Mutations in an antibody Fv designed against a Bacillus cereus group RNA helicase

The target is an RNA helicase from the Bacillus cereus group, possibly a single domain of it: MNNLNLKYFIRENDQYKEFKEYNSSFIGEDGVYARQLCQYLIIGGNRYKLIWNEMIDGEDVVILENEGKSTFFEDEKVNIFEDKNILEFRPYNHKKADNMPLATYIWLSGQNEVIRYLLKNAVEIEGLGQRNVHSFEINEDRKAYVIYFEPTDEDIMHFGLN

The starting Fv, numbered sequentially along each chain, is: VH: QVQLQQPGAELVKPGASVKLSCKASGYIFRVSAFNWVKQRPGQGLEWIGNIDQLIGKTNYNEKFKRKATLTVDTSSSTAYMQLSSLTSDDSAVYYCVRMSLVLPREVYWGQGTLVTVSA VL: DIVMTQAAPSVSVTPGESVSISCRSSKSLSEEDFLKSLYWFLQRPGQSPQLLIYRVSKRASGVPDRFSGSGSGTAFTLRISRVEAEDVGVYYCLQSLHGLFTFGAGTKLELK

A model of the two together, with the target as the first chain:
């Protein structure tokens, strides 16, 4: 009755291949919504871009395109808890995608708290203050959300983003 | 209910071009493609090509690559096929067929447009 | 370059009997592509074609269960049990691969 399905399709070679399906009974309704607010999905070591989402026949459908291998960061957090969400904050680096060091991270008890961040164009970051959002990512391999923020000139120097 | 509206008939002269339309209405998914199919009188079905409404990519049967040009207006869900350099061999019924890219049971046919190429 | 062959251009059947219509692909597909590949359509006289079967064996909405599809390798079959007068028409298979589609030539079903 109140089940919500989320279906991922990968567009590749002029075909739309079924890839992954979630049900709200497993990830919660907020888990279905949070995933659709992220421009990027990391799963199975690959990075996917969300290019479209649509309600189709009573289900939420997401279309992904494969962008290749995901980037490994030595400072990554891995979430081993089922009842908490981890949210990382990283300065976006237009020049070097493998150089986006972890600025900070927080734990959030509910997916609705994650969604509050994912709905914002600008967020408060502990220790840094307000920053504009560049993009959002969900990483299924390590069970984490990532906010990539637009760095200030001070951030570029502080985090070594040259 | 999805409906595909095609003009009933087009009468054209040899050597001319014609642009056929197919307007989708009703409950429409954007993750869909328009296919075009030719059927000469008393003959079978021939796939001409398609256009992906979401991304605009076209695919053509090699036989029709230099004959047909497919476009789509995504905001109005209207597909177009232009047929060029018409000859008597191009006289046929042309169907548009809208197919979901993610729900394969969602297949809708237009009523077809009869193109008659006559001097 | 897939070629789809429907070897029988027509079949005649007595009402109430069963019939099978064959379709053969010139190209062997991966298991992943095979399951998505085949459609069957019926075109009744004077009408647009209608979908009967998708994904080799799945019936479209409103299609009676006396229609069934099957396939293995490059060979596909549409079976119609207890044939009725409304089943008269031309049956086409259609195979897709990576955005390209190919129709078979059609098999006309007639009543004796």
């Amino acid at each position: 009755m109140n089940n919500l399905n989320l279906k991922y399709f990968i567009r590749e070679n002029d075909q739309y291949k079924e890839f992954k399906e979630y049900n709200s009974s497993f990830i919660g309704e907020d888990g279905v919504y949070a995933r659709q607010l992220c421009q990027y999905l990391i799963i199975g070591g690959n990075r996917y871009k969300l290019i479209w989402n649509e309600m189709i026949d009573g289900e939420d459908v997401v279309i992904l395109e494969n962008e290749g291998k995901s980037t490994f960061f030595e400072d990554e957090k891995v979430n081993i808890f089922e009842d908490k969400n981890i949210l990382e904050f990283r300065p976006y680096n237009h020049k070097k995608a493998d150089n986006m060091p972890l600025a900070t991270y927080i734990w959030l008890s509910g997916q609705n708290e994650v969604i509050r961040y994912l709905l914002k164009n600008a967020v408060e970051i502990e220790g840094l203050g307000q920053r504009n959002v560049h993009s959002f990512e969900i990483n299924e391999d390590r069970k984490a959300y990532v906010i990539y923020f637009e760095p200030t000139d001070e951030d570029i120097m502080h985090f070594g983003l040259n | 209910q999805v409906q595909l509206q095609q003009p009933g008939a087009e009468l054209v002269k040899p050597g001319a071009s014609v642009k056929l339309s197919c307007k989708a209405s009703g409950y429409i998914f954007r993750v869909s493609a328009f296919n075009w199919v030719k059927q000469r009188p008393g003959q079978g079905l021939e796939w001409i090509g398609n256009i992906d409404q979401l991304i605009g990519k076209t695919n053509y049967n090699e036989k029709f690559k230099r004959k047909a040009t497919l476009t789509v207006d995504t905001s109005s869900s209207t597909a177009y096929m232009q047929l060029s350099s018409l000859t008597s061999d191009d006289s046929a019924v042309y169907y548009c067929v809208r197919m979901s890219l993610v729900l394969p049971r969602e297949v809708y046919w237009g009523q077809g447009t009869l193109v008659t190429v006559s001097a | 370059d897939i070629v789809m062959t429907q070897a029988a251009p027509s079949v005649s059947v007595t009402p109430g009997e069963s019939v099978s219509i064959s379709c053969r692909s010139s190209k062997s597909l991966s298991e992943e592509d095979f399951l998505k590949s085949l459609y069957w359509f019926l075109q009744r006289p004077g009408q647009s074609p209608q979908l009967l079967i998708y994904r080799v064996s799945k019936r479209a909405s409103g299609v009676p269960d006396r229609f069934s599809g099957s396939g293995s390798g490059t060979a596909f079959t549409l079976r119609i049990s207890r044939v009725e007068a409304e089943d008269v028409g031309v049956y086409y298979c259609l195979q897709s691969l990576h955005g390209l589609f190919t129709f078979g030539a059609g098999t006309k079903l007639e009543l004796k």

All structures and binding effects described here are computed predictions, and none has been measured.

The first step, VH F29H/D52W, sharply reduces predicted binding. In the starting design, VH Phe29 in CDR-H1 rests against target Ile56, and VH Asp52 in CDR-H2 hydrogen-bonds to target Tyr16. The variant cannot be placed reliably. A more polar ring at position 29 may weaken the hydrophobic contact, while tryptophan may be too bulky for position 52.

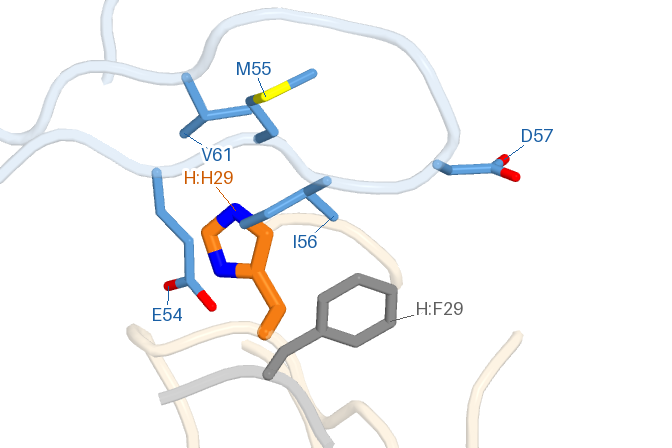
VH F29H is overlaid on the earlier pose near target Glu54, Ile56 and Asp57, with the old side chain gray, the new one orange and target residues blue. These views use one predicted model apiece and draw its polar contacts as dashes; the description keeps to bonds found in a majority of the models.

VH R30Y/V102Y comes out far behind the starting design in the prediction. VH Arg30 lies against target Trp52 and makes a backbone hydrogen bond to target Glu54, while VH Val102 in CDR-H3 meets target Phe9 and Tyr16. No dependable complex emerges after mutation, possibly because Tyr102 crowds those two rings.

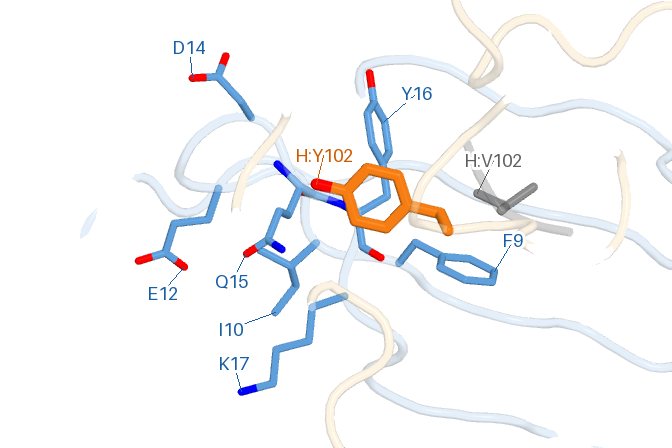
VH V102Y is overlaid on the earlier pose near target Phe9, Gln15 and Tyr16.

With VH L103K and VL L97N, predicted binding is essentially unchanged, and the starting design is retained. VH Lys103 keeps leucine's contacts with target Ile56 and Asp57 and adds a salt bridge to target Glu59. However, it approaches target Lys7, and VH Glu106 nears target Asp57, so repulsion may offset the gain. VL Asn97 loses only a glancing contact with target Gln15.

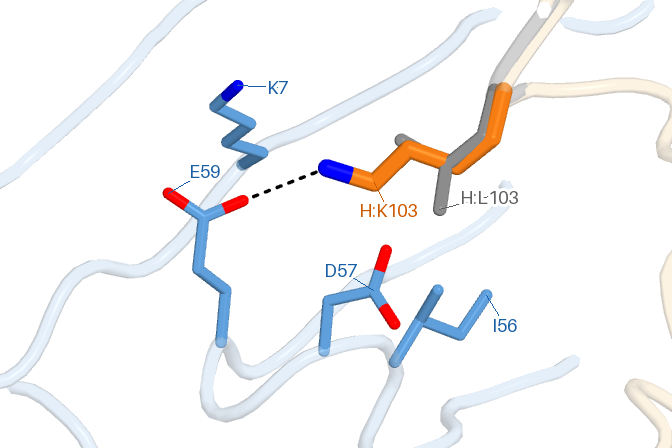
VH L103K is shown with target Lys7, Ile56, Asp57 and Glu59.

Next, VH T58I with VL F34Y/S37Y improves the modelled interface and becomes the best design so far. None of the old side chains touches the target steadily, and of the new ones only VL Tyr34 grazes target Gln15. Elsewhere, VH Leu54 reaches target Ile63, VL Asp33 meets target Lys17, and VL His98 hydrogen-bonds to the backbone of target Asn13, although VH Lys57 stops packing against target Asp14. The benefit may therefore be indirect, through loop positioning.

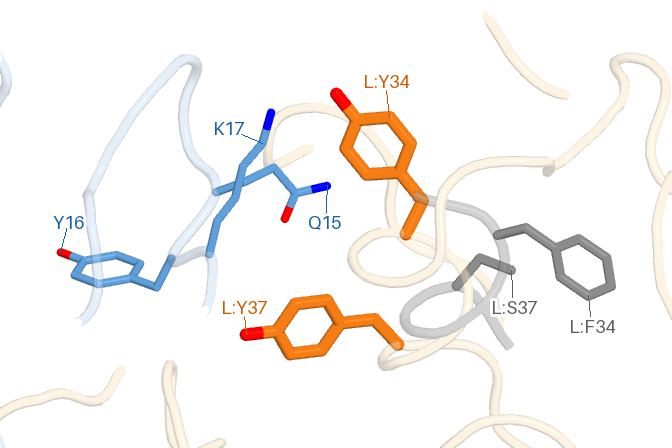
VL F34Y/S37Y is shown near target Gln15, Tyr16 and Lys17, with the old binder overlaid on the new pose.

On this background, VH V31Y/L103M is much less likely to bind, by the model. VH Val31 sits against target Tyr16 and Ile63, with a backbone hydrogen bond to target Glu54, and VH Leu103 touches target Ile56. The variant has no reliable binding mode. Methionine resembles leucine, so crowding by Tyr31 seems the likelier cause.

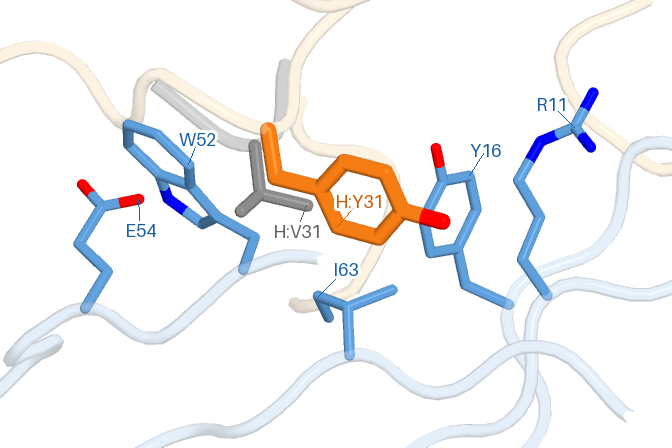
VH V31Y is overlaid on the earlier pose near target Tyr16, Trp52, Glu54 and Ile63.

VH V31A/M99I with VL Y34G is predicted to diminish binding. VH Ala31 keeps the backbone bond to target Glu54 but no longer reaches target Tyr16 or Ile63, suggesting that a methyl group underfills this site. VH position 99 makes no lasting contact either way. VL Gly34 loses the light touch on target Gln15, and its neighbors VL Asp33 and Lys36 also lose contacts. New packing elsewhere apparently does not compensate.

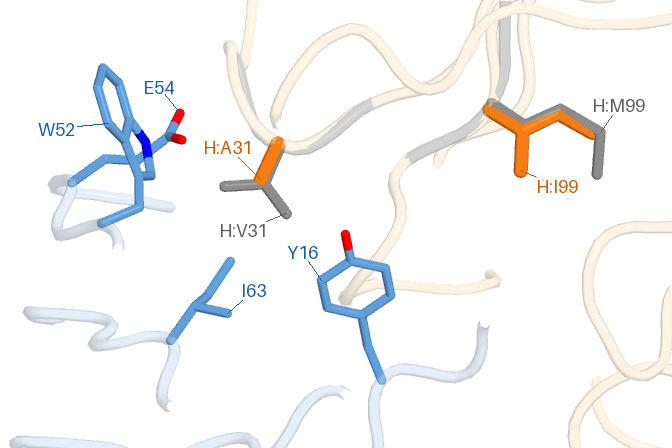
VH V31A/M99I is shown with target Tyr16, Trp52, Glu54 and Ile63.

Under VH V102N and VL D33S, the modelled interface deteriorates severely. VH Val102 otherwise contacts target Phe9 and Tyr16, and VL Asp33 lies against target Lys17. The variant's placement is uncertain, but an amide is plausibly a poor match for the aromatic patch, and serine removes a negative charge beside the lysine.

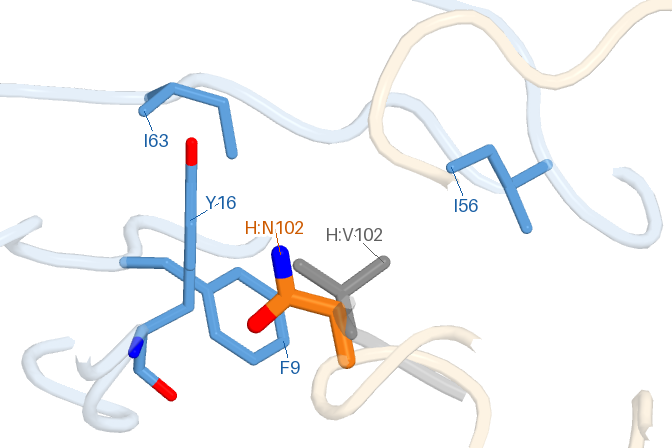
VH V102N is overlaid on the earlier pose near target Phe9, Tyr16, Ile56 and Ile63.

VH Y27K/L103K comes out ahead in the prediction and is carried forward. VH Lys27 trades tyrosine's hydrogen bond to the backbone of target Met55 for a salt bridge to target Asp57. VH Lys103 pairs with the same aspartate while preserving leucine's contact with target Ile56. Lysine's hydrocarbon stem and charged tip seem suited to these adjacent hydrophobic and acidic residues, though the earlier step containing L103K showed no gain and neither mutation is tested alone. VH Phe29 also gains contact with target Glu54, and VL Tyr37 with target Gln15.

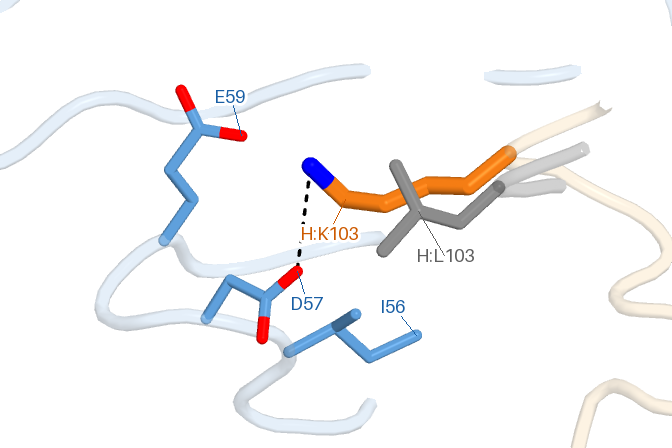
VH L103K is shown with target Ile56, Asp57 and Glu59.

Adding VH R30K/L101K greatly reduces predicted binding. VH Lys30 reproduces arginine's contacts, and VH Lys101 stays against target Tyr16 while adding a hydrogen bond to the backbone of target Asp14, so the local contacts do not explain the drop. More distant changes may contribute: VH Asp52 loses a salt bridge to target Arg11, VH Leu54 leaves target Ile63, and VH Lys103 approaches target Lys7.

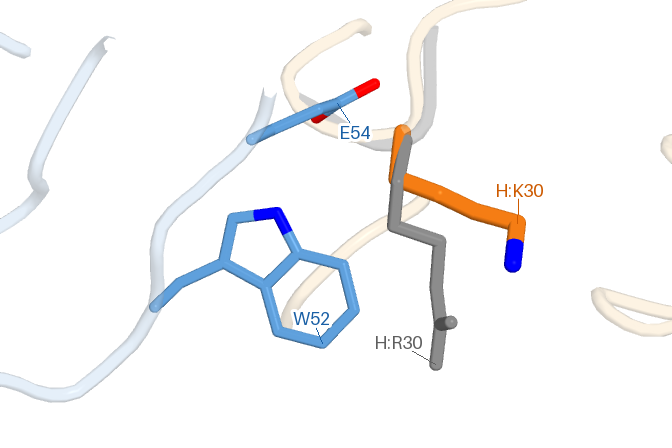
VH R30K is shown with target Trp52 and Glu54.

VH L54Y/I55W with VL Y37R falls far behind the best design so far in the prediction. In CDR-H2, VH Leu54 contacts target Tyr16, Trp52 and Ile63, and VH Ile55 lies along target Arg11, while VL Tyr37 meets target Gln15. The model finds no convincing arrangement for the variant. Two large aromatics may overfill the CDR-H2 site, although the new arginine could also contribute.

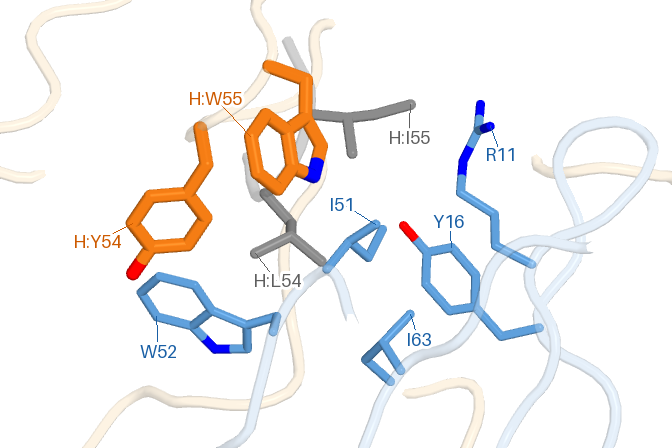
VH L54Y/I55W is overlaid on the earlier pose near target Arg11, Tyr16, Trp52 and Ile63.

VH V102L with VL H98S is less likely to bind, by the model. VH Leu102 keeps valine's aromatic partners and adds target Ile63, and VL Ser98 retains the hydrogen bond to the backbone of target Asn13. Elsewhere, VH Val31 loses its backbone bond to target Glu54, VL Tyr37 leaves target Gln15, and VH Lys57 nears the like-charged target Arg11. The longer leucine may displace neighboring loops.

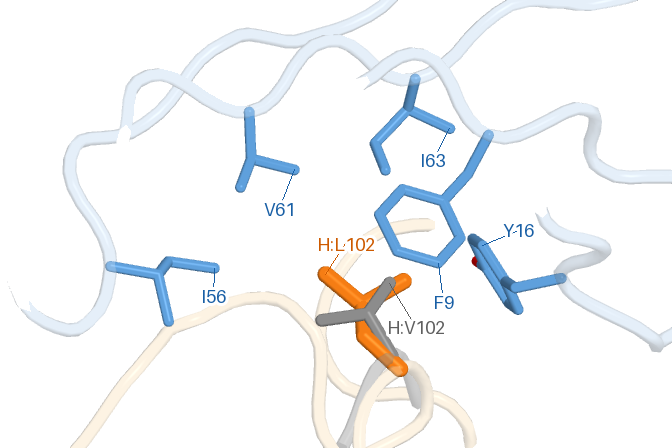
VH V102L is shown with target Phe9, Tyr16, Ile56, Val61 and Ile63.

For VH R30Y with VL Y34G/L97G, predicted binding is reduced. VH Tyr30 keeps arginine's contacts and adds packing against target Glu54. VL Gly97 still grazes target Gln15, but VL positions 34 and 37 lose touch with it, and the salt bridge from VH Asp52 to target Arg11 disappears. The glycines may loosen the VL loops, though their effect cannot be separated from that of R30Y.

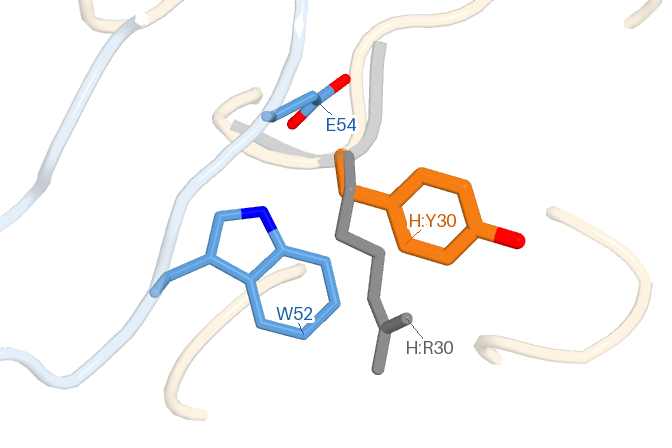
VH R30Y is shown with target Trp52 and Glu54.

VH F29Y/V31L is predicted to boost binding and becomes the best design so far. VH Tyr29 stays on target Ile56 but leaves target Glu54. VH Leu31 gives up target Tyr16, keeps Ile56, Ile63 and the backbone bond to Glu54, and newly reaches target Trp52 and Val61. Leucine may fill this hydrophobic strand surface more completely, outweighing contacts lost by VH Asp52, Leu54 and Val102, but Tyr29 may share the credit.

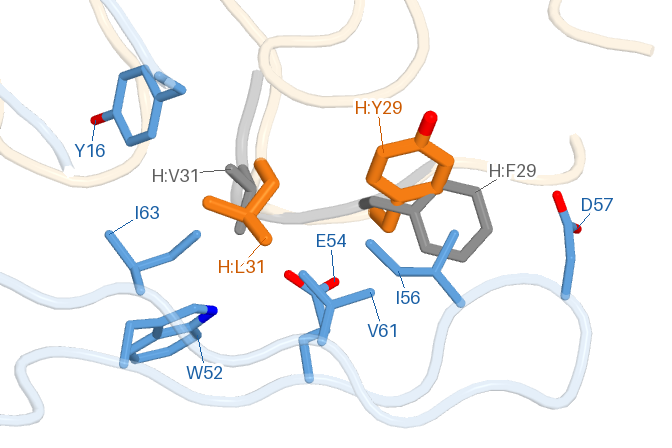
VH F29Y/V31L is shown with target Trp52, Glu54, Ile56, Val61 and Ile63.

With VH L31G and VL Y37P, the modelled interface deteriorates sharply, leaving no trustworthy pose. Glycine removes the side chain spanning target Trp52, Ile56, Val61 and Ile63. Proline removes the aromatic ring that meets target Gln15 and may distort CDR-L1. Either could account for the decline.

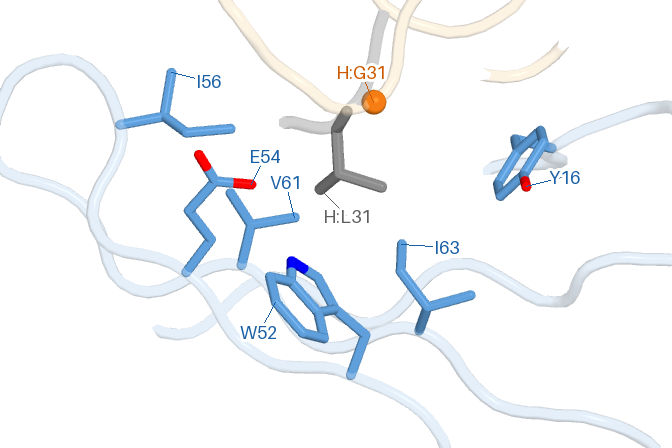
VH L31G is overlaid on the earlier pose near target Trp52, Ile56, Val61 and Ile63.

VH Y29D/L54Y/V102E is predicted to diminish binding greatly. The replaced residues rest on target Ile56, Trp52 and Phe9, respectively, and the variant cannot be positioned with confidence. Burying carboxylates against nonpolar side chains is probably costly, and tyrosine may again be too large at VH position 54.

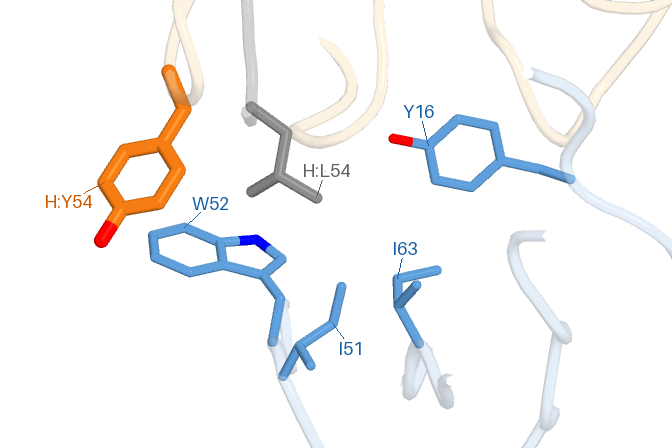
VH L54Y is overlaid on the earlier pose near target Tyr16, Ile51, Trp52 and Ile63.

VH L101Y/K103V comes out far behind in the prediction. VH Tyr101 contacts target Tyr16 as leucine does, but VH Val103 only brushes target Ile56 and Asp57 and cannot form the salt bridge. VL Tyr37, Arg55 and His98 also lose contacts with target Gln15, Glu18 and Asn13, respectively. These losses appear to outweigh new contacts made by VH Tyr29, Arg30 and Val102.

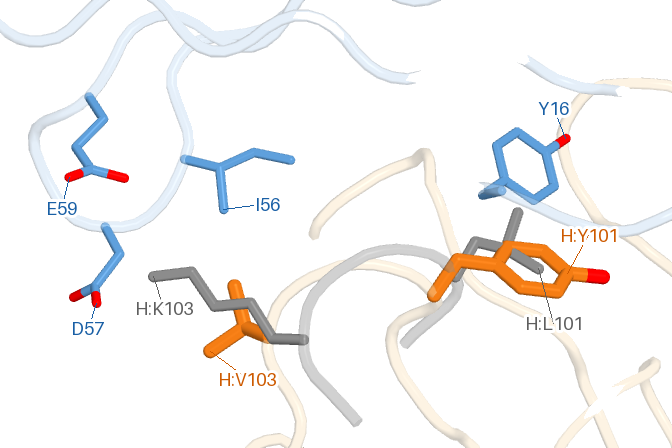
VH L101Y/K103V is shown with target Tyr16, Ile56, Asp57 and Glu59.

The best design overall carries VH Y27K/F29Y/V31L/T58I/L103K and VL F34Y/S37Y. Its predicted binding is much improved over the start, and its interface is modelled with confidence.

Its sequence is: VH: QVQLQQPGAELVKPGASVKLSCKASGKIYRLSAFNWVKQRPGQGLEWIGNIDQLIGKINYNEKFKRKATLTVDTSSSTAYMQLSSLTSDDSAVYYCVRMSLVKPREVYWGQGTLVTVSA VL: DIVMTQAAPSVSVTPGESVSISCRSSKSLSEEDYLKYLYWFLQRPGQSPQLLIYRVSKRASGVPDRFSGSGSGTAFTLRISRVEAEDVGVYYCLQSLHGLFTFGAGTKLELK

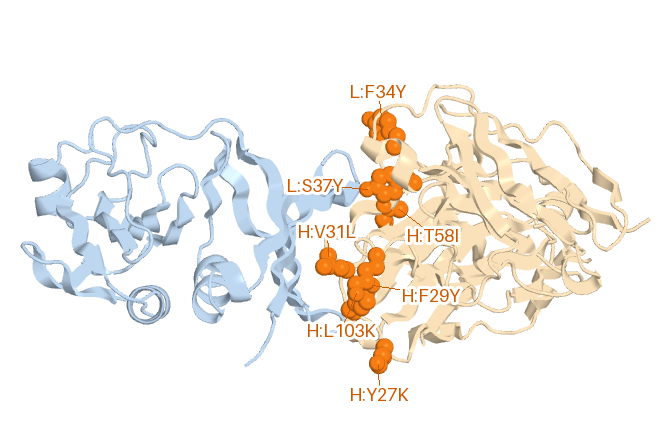
The final complex is shown with the target pale blue, the binder pale orange and side chains that differ from the start as orange spheres.

The predictions favor a binder that covers the target's hydrophobic strand surface with medium-sized aliphatic side chains. VH Leu31 spans target Trp52, Ile56, Val61 and Ile63, while VH Leu54, Leu101 and Val102 meet target Trp52, Tyr16 and Phe9, respectively. An aromatic residue at VH position 29 covers target Ile56, and VH positions 30 and 31 make backbone hydrogen bonds to target Glu54.

Around this core, they favor complementary charges: VH Lys103 with target Asp57, VH Lys57 with target Asp14, VL Asp33 with target Lys17, and VL Arg55 with target Glu18. VH Asp52 adds a hydrogen bond to target Tyr16, and VL Tyr37 lies against target Gln15.

Because every step combines mutations, the cautions for individual positions are inferences. The predictions disfavor glycine, alanine or tyrosine at VH position 31, bulky aromatics at VH positions 52, 54 and 55, and a short, uncharged side chain at VH position 103. They also argue against glycine or proline in the contacting VL loops, and for keeping VH Arg30, Leu101 and Val102, since every variant that replaces one of them comes out behind.